Student: The target is the Bacillota signal transduction protein TRAP: MLIVTAYYLCKEGKRDEVLEYCQENIRETRKEPGNISYMHYPDPENDNGVFVLEKWENETLFDKHDKTEHHRKFSALRRPLLQPNSYEITIYNAEPNDRENDRVHEFVKNHIN

The starting minibinder is: SVEERVEKMLKEALEAGGDPDVIEFKALEIKVWVENSPEFLEYVKENPNATLEEIYEYLMSLM

Predicted structure:
């Protein structure tokens, strides 16, 4: 499984506009083969910051994402709204460690169901 | 004004044919760049006769 994290800074007052343009990109990315999850999150501690978390089955399917029309459209709308040189990306090869998942699932099962 | 120039390019591109949704989205991208990139605004002003497609090709070259 591929985990992708990114972080970027929007220009002052531009984050809501960037996240608005991102809605179609999020919807279409989640339809792509091999996308497990995809989201852009506003940073609660920096009004200009956005954190991105992506999960993909493999690197080949992630690489195809960069060539999609919805990603290119979003990238073009976002580009002039970002602070220069603020985009950071990190890619991990990882698998879920279910140790804490099992405890959380037992809690939810015992208190919500 | 630059807003009037972008609207003129959009109108001319629609009149020339093609998919209106594609053309309108390209115009949106151009508007966002004009409003937020001084260098892109300067390029548009320096190329007063460029079509929407020619301006969009330049935008794509910056990506």
């Amino acid at each position: 499984m591929l985990i992708v994290t990114a972080y970027y800074l929007c220009k002052e007052g531009k984050r809501d506009e960037v996240l608005e343009y991102c809605q179609e990109n999020i919807r279409e990315t989640r339809k792509e083969p091999g996308n497990i999850s995809y989201m852009h999150y506003p940073d609660p501690e920096n009004d200009n910051g956005v954190f991105v978390l992506e999960k993909w089955e493999n690197e080949t399917l992630f690489d195809k994402h960069d060539k999609t029309e919805h990603h290119r459209k979003f990238s073009a709308l976002r580009r002039p709204l970002l602070q220069p040189n603020s985009y950071e990306i990190t890619i991990y090869n990882a698998e879920p460690n279910d140790r804490e998942n099992d405890r959380v699932h037992e809690f939810v099962k015992n208190h919500i169901n | 004004s630059v807003e009037e120039r972008v609207e003129k390019m959009l109108k001319e591109a629609l009149e020339a044919g093609g998919d209106p949704d594609v053309i309108e989205f390209k115009a949106l991208e151009i508007k966002v760049w004009v409003e937020n990139s001084p260098e892109f605004l300067e390029y548009v002003k320096e190329n007063p006769n460029a079509t929407l497609e020619e301006i969009y090709e330049y935008l794509m070259s910056l990506m």

How does it sit?

Tutor: Mostly through its second helix. Binder F25, L28, E29 and V32 gather around target L77, while W33 and N36 lie beside target P80 and make hydrogen bonds. The binder's terminal M63 rests against target S75, A76 and R79. All structures here, and the effects of every mutation, are inferred from computer predictions rather than measured.

Student: Binder F25 touches target K73 and L77, while W33 touches R79 and P80 and hydrogen-bonds to the A76 backbone. Is F25S with W33Y a predicted improvement?

Tutor: No, a large step backward, with no reliable placement on the target. Shrinking both aromatics probably removes too much contact surface, though their effects can't be separated here.

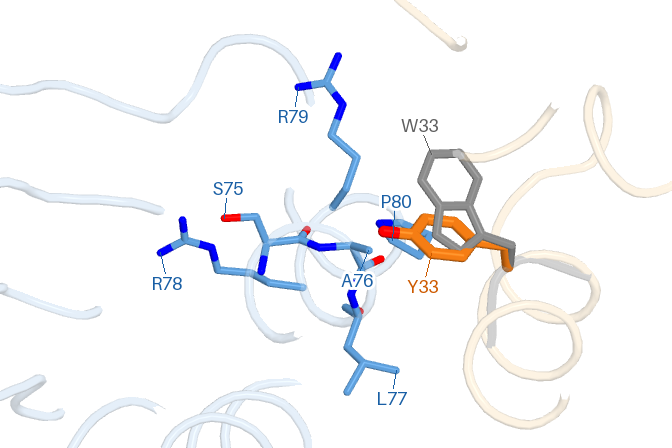
W33Y laid onto the earlier pose near target A76, R79 and P80, with the old side chain gray, the new one orange and target residues blue. These views use one predicted model apiece and draw its polar contacts as dashes; the text goes by what most predictions agree on, which may be fewer bonds.

Student: Binder N36 hydrogen-bonds to target K14 and, through backbone, K11, and touches P80 and L81. Is N36H likely to harm binding?

Tutor: Yes, likely very harmful. The binder sits differently, with histidine hydrogen-bonding to target Y21 and touching L77. The ring may not fit where the compact amide does.

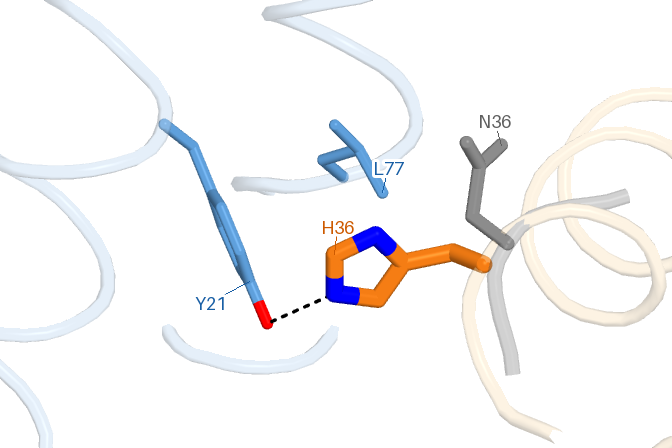
N36H near target Y21 and L77, with the old binder laid onto the new pose.

Student: Binder E29 lies against target L77. After E29S, is the binder predicted to attach better?

Tutor: Yes, it attaches better in the model, and this becomes the current lead. Serine only grazes L77, and binder V32 loses its L77 contact. The gain may come from removing a long, charged side chain beside a hydrophobic one.

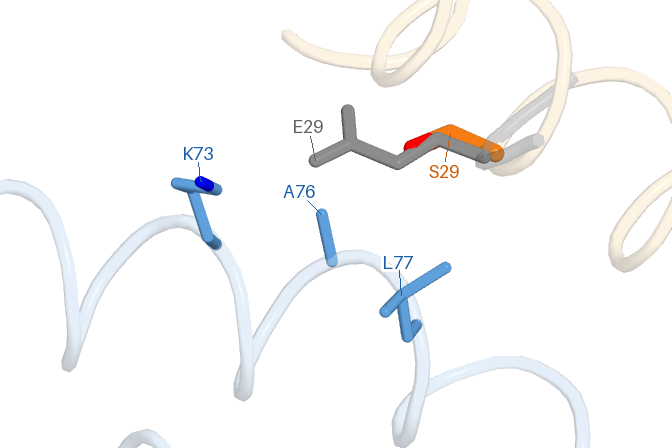
E29S beside target K73, A76 and L77.

Student: In the current lead, V32 touches target Y21 and L81, while M63 touches S75, A76 and R79, with a backbone hydrogen bond to R79. Does V32T with M63E show enhanced predicted affinity?

Tutor: No, greatly diminished. Threonine keeps L81 but loses Y21, and glutamate just brushes R79. Both mutations add polarity where nonpolar contact seems useful, so either could be responsible.

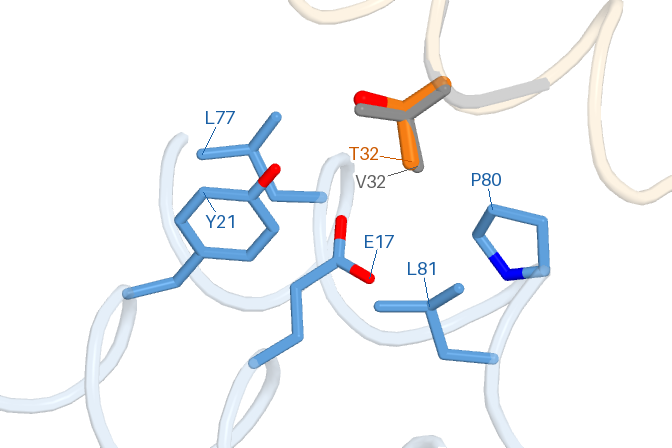
V32T among target Y21, L77 and L81.

Student: Is V32L, at that same spot by target Y21 and L81, a predicted improvement on the current lead?

Tutor: No, a step backward. Leucine keeps Y21 but trades L81 for L77, and binder N36 loses its hydrogen bond to target K14. Shape seems to matter as well as hydrophobicity.

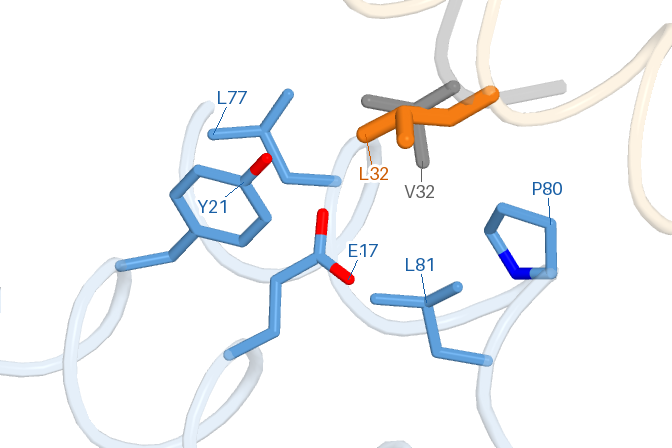
V32L among target Y21, L77 and L81.

Student: V32N with W33V changes the binder's contacts with target Y21 and L81 and with A76, R79 and P80. Is that likely harmful?

Tutor: Yes, likely severely so, and no dependable pose emerges. Asparagine brings polarity to a hydrophobic patch, and valine lacks tryptophan's reach and hydrogen-bond donor; both may contribute.

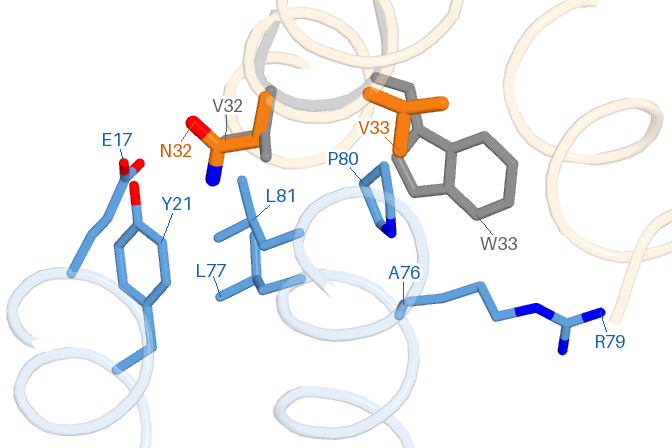
V32N and W33V laid onto the earlier pose near target Y21, A76, P80 and L81.

Student: Binder F25 meets target K73 and L77, and L62 makes a backbone hydrogen bond to R79. After F25L with L62V, is attachment predicted to be better?

Tutor: No, far weaker. Valine keeps the backbone bond, but leucine reaches only K73, and binder N36 loses its bond to target K14. That casts suspicion on losing the ring, without isolating it.

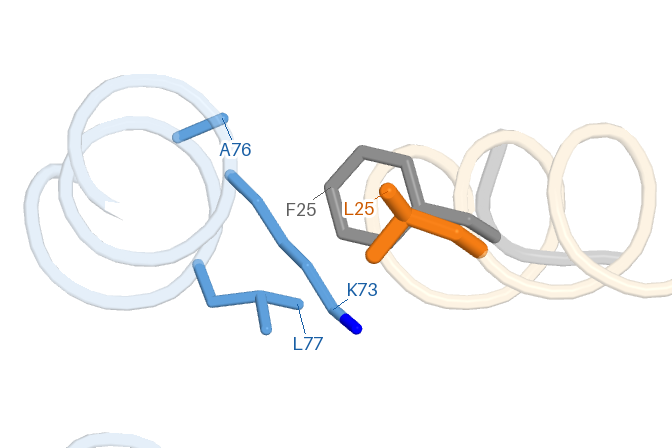
F25L beside target K73 and L77.

Student: Does W33Y alone, at the contact with target A76, R79 and P80, enhance predicted affinity over the current lead?

Tutor: No, it is sharply diminished. Tyrosine still hydrogen-bonds to the A76 backbone and touches P80, but loses R79, and binder M63 loses target S75. The bond apparently isn't enough without tryptophan's broad surface.

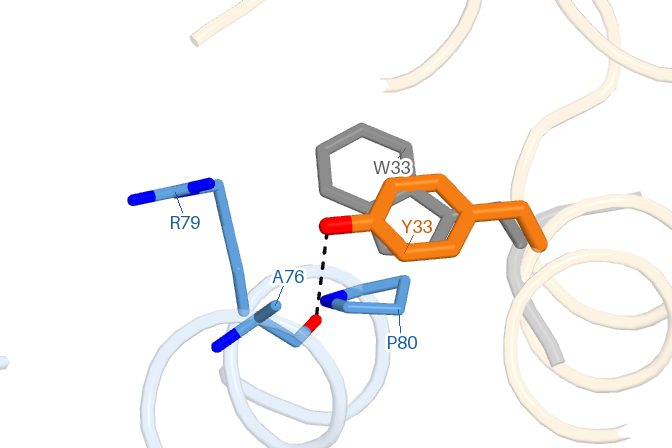
W33Y beside target A76, R79 and P80.

Student: Binder N36 bonds to target K11 and K14, and M63 lies along S75, A76 and R79. Is N36D with M63W a predicted improvement?

Tutor: No, a major step backward, leaving the placement uncertain. Aspartate might seem to suit those lysines, but its charge could be costly near target P80 and L81, or tryptophan could crowd the binder's end.

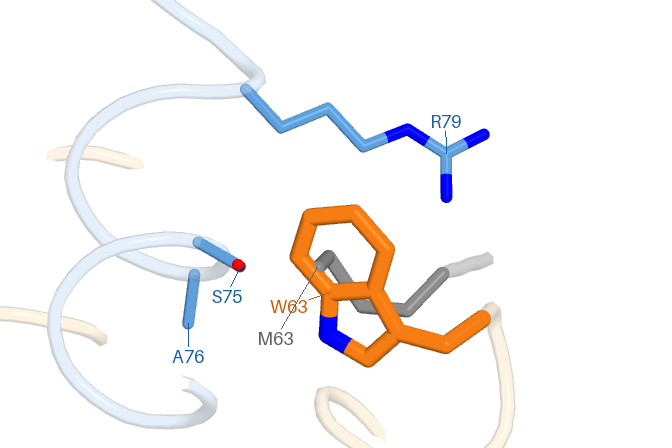
M63W beside target S75, A76 and R79.

Student: Binder F25 covers target K73 and L77, while L59 only grazes A76. Is F25G with L59H likely harmful?

Tutor: Yes, likely very harmful, with no convincing pose. Glycine removes the ring and tends to destabilize helices, while histidine may disturb the binder's own packing.

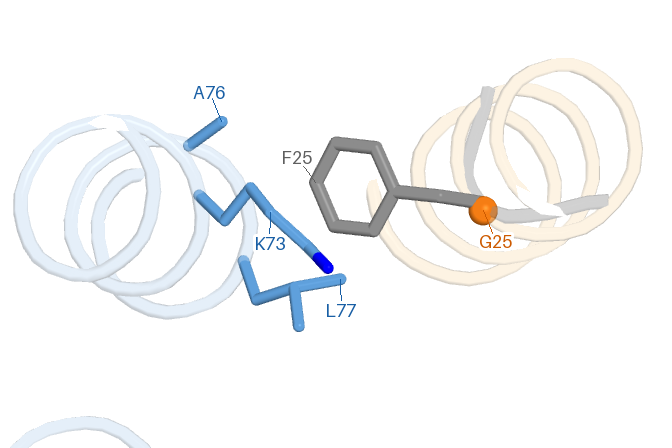
F25G laid onto the earlier pose near target K73 and L77.

Student: W33I replaces the ring at target A76, R79 and P80. Is the binder predicted to attach better?

Tutor: No, much less well, and it finds no reliable position. Isoleucine is hydrophobic but offers neither a flat face nor a side-chain hydrogen bond, and this site probably wants both.

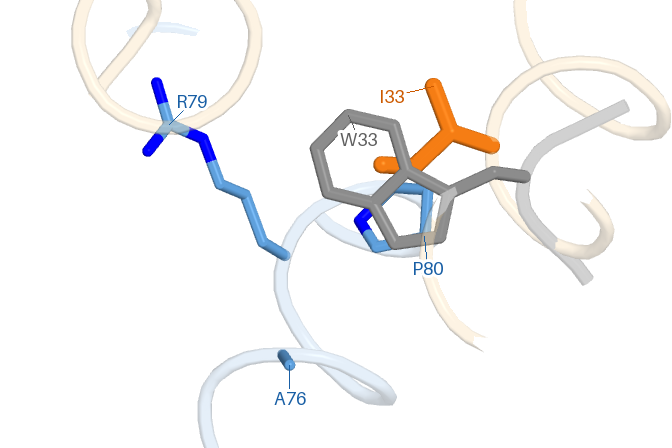
W33I beside target A76, R79 and P80.

Student: Binder L28 touches target L77. Does L28K show enhanced predicted affinity?

Tutor: No, comparable, so the current lead stays. Lysine keeps L77 and adds target Y21. Its long carbon chain plausibly stands in for leucine while the charge stays exposed.

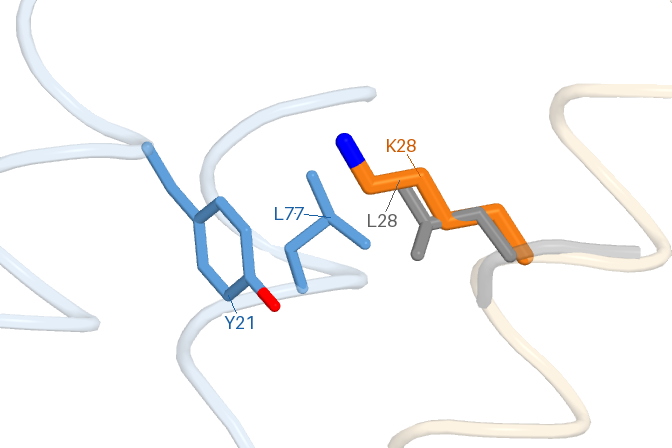
L28K beside target Y21 and L77.

Student: Is N36W, replacing the amide by target K14, P80 and L81, a predicted improvement?

Tutor: No, a big step backward. The binder shifts, and tryptophan lands on target Y21 and L77 without the lysine hydrogen bonds. As with histidine, a ring seems unsuited to the original spot.

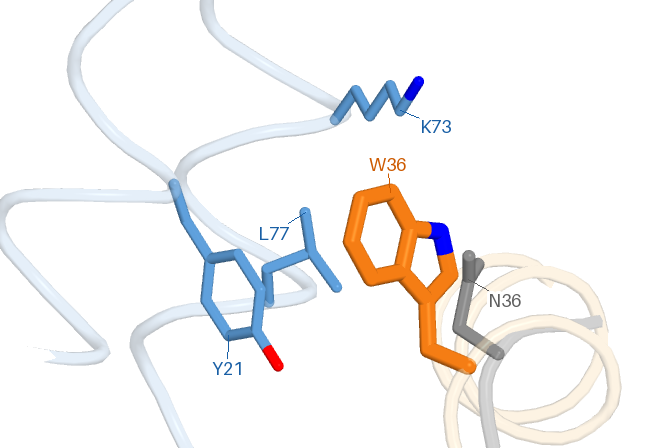
N36W near target Y21, K73 and L77, with the old binder laid onto the new pose.

Student: Binder W33 bonds to the backbone of target A76, and L62 uses its backbone to bond to R79. Is W33Q with L62P likely harmful?

Tutor: Yes, likely highly harmful, and no trustworthy pose remains. Glutamine can donate a hydrogen bond but lacks the ring, and proline may distort the binder's fourth helix.

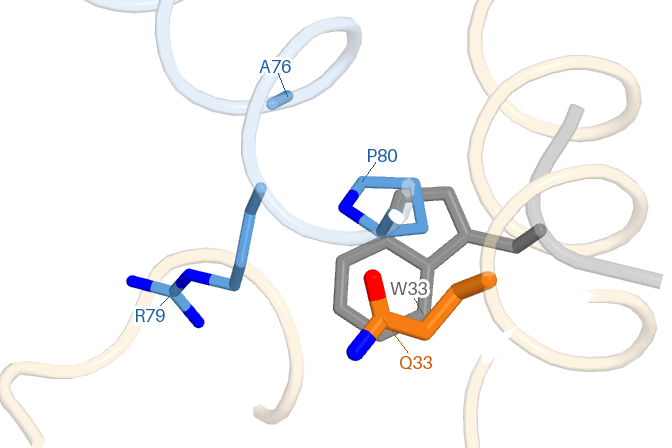
W33Q beside target A76, R79 and P80.

Student: After L28I, at the binder's contact with target L77, is attachment predicted to be better?

Tutor: No, it attaches less well in the model. Isoleucine makes only faint contact with L77. It branches next to the backbone, so it may lack the reach that leucine and lysine share.

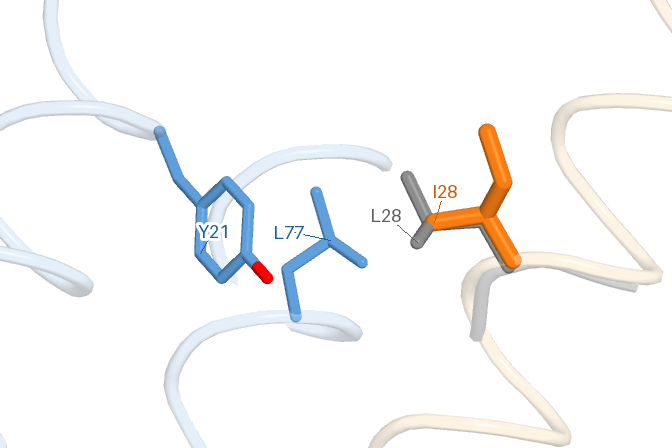
L28I beside target Y21 and L77.

Student: Binder L59 just brushes target A76. Does L59Y enhance predicted affinity?

Tutor: No, it is greatly diminished, with no dependable placement. Such a faint contact doesn't explain that. Perhaps a ring here, as with L59H, disrupts the binder's own packing.

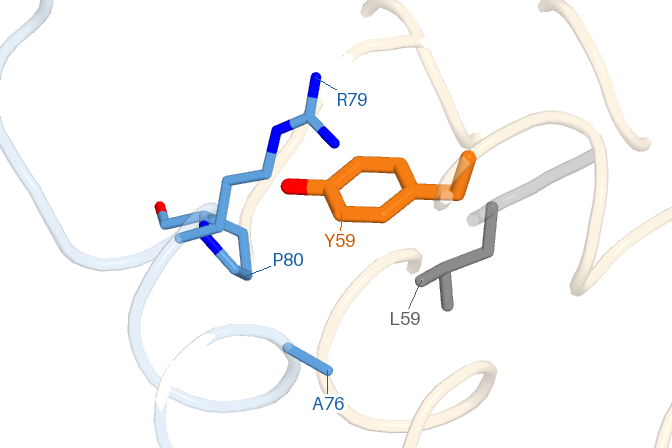
L59Y near target A76, R79 and P80.

Student: Is N36W with M63Q a predicted improvement, given that these positions meet target K14 and P80, and S75, A76 and R79, respectively?

Tutor: No, a large step backward. The pose changes, putting tryptophan on target Y21 and L77 and glutamine on P80 and L81. N36W alone behaves similarly, so it probably suffices to explain this.

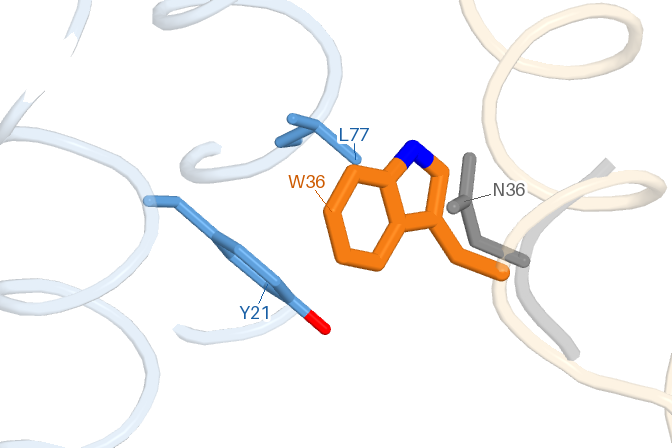
N36W near target Y21 and L77, with the old binder laid onto the new pose.

Student: Binder S29 grazes target L77, and M63 lies along S75, A76 and R79. Is S29I with M63H likely harmful?

Tutor: Yes, likely very harmful. Isoleucine gains contact with A76 and L77, but histidine keeps only a light touch on R79. Crowding at 29 or the loss of methionine's contacts could be the cause.

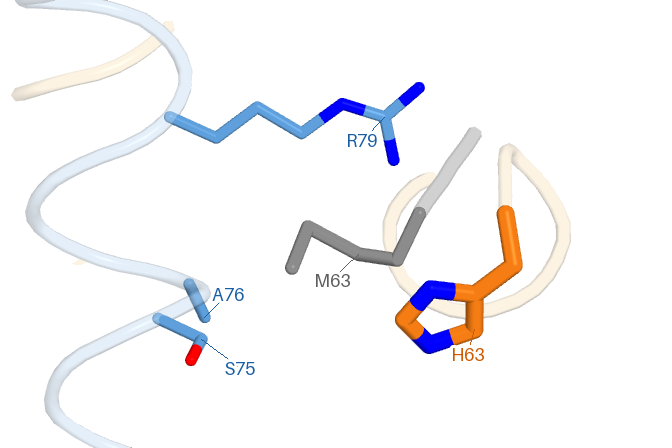
M63H beside target S75, A76 and R79.

Student: S29A with L62I changes that light contact with target L77 and the residue whose backbone bonds to R79. Is the binder predicted to attach better?

Tutor: Yes, it attaches better in the model and becomes the current lead. Alanine still only grazes L77, and isoleucine has no steady target contact, so contacts don't explain the gain. Alanine's preference for helices may help, but neither mutation is isolated.

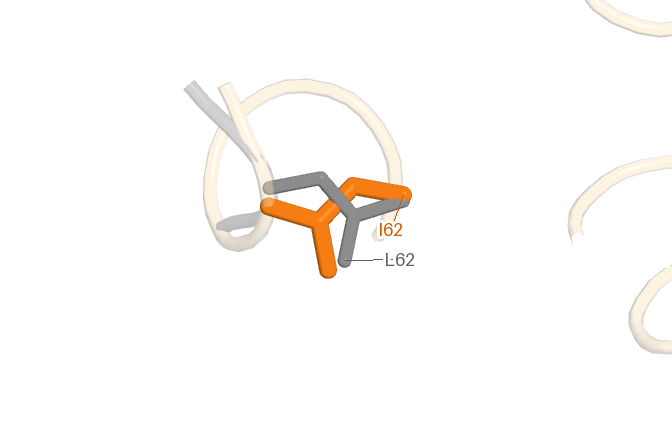
L62I, with no target residue close enough to be drawn.

Student: Which design is best overall?

Tutor: That one, carrying E29A and L62I relative to the start. It has a confidently predicted interface and is expected to bind better than the starting design: SVEERVEKMLKEALEAGGDPDVIEFKALAIKVWVENSPEFLEYVKENPNATLEEIYEYLMSIM

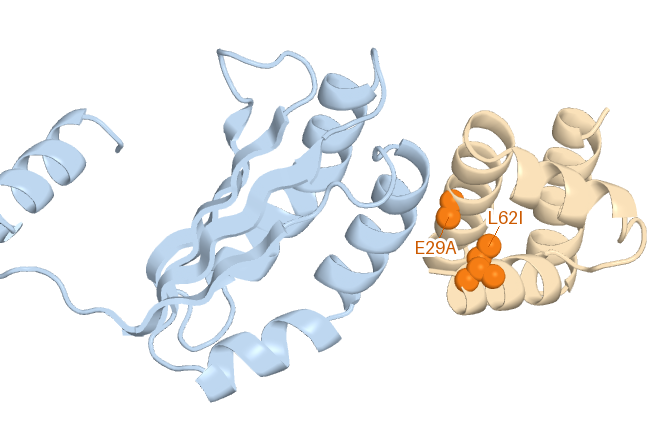
The whole final complex, with the target pale blue, the binder pale orange and side chains that differ from the start as orange spheres.

Student: So what does this target want from a binder?

Tutor: The predictions favor a helix with tryptophan at 33, covering target R79 and P80 and hydrogen-bonding to the A76 backbone, and asparagine at 36, bonding to target K11 and K14. They favor valine at 32 against target Y21 and L81, a side chain at 28 that reaches target L77, such as leucine or lysine, and a small residue at 29. Binder F25, over target K73 and L77, and M63, beside S75 and A76, also look worth keeping, though they change only alongside other mutations.

The predictions argue against smaller residues at 33, rings at 36 or 59, leucine at 32 and isoleucine at 28, and, less directly, against polar residues at 32. They favor keeping the main contacts intact and adjusting the positions beside them.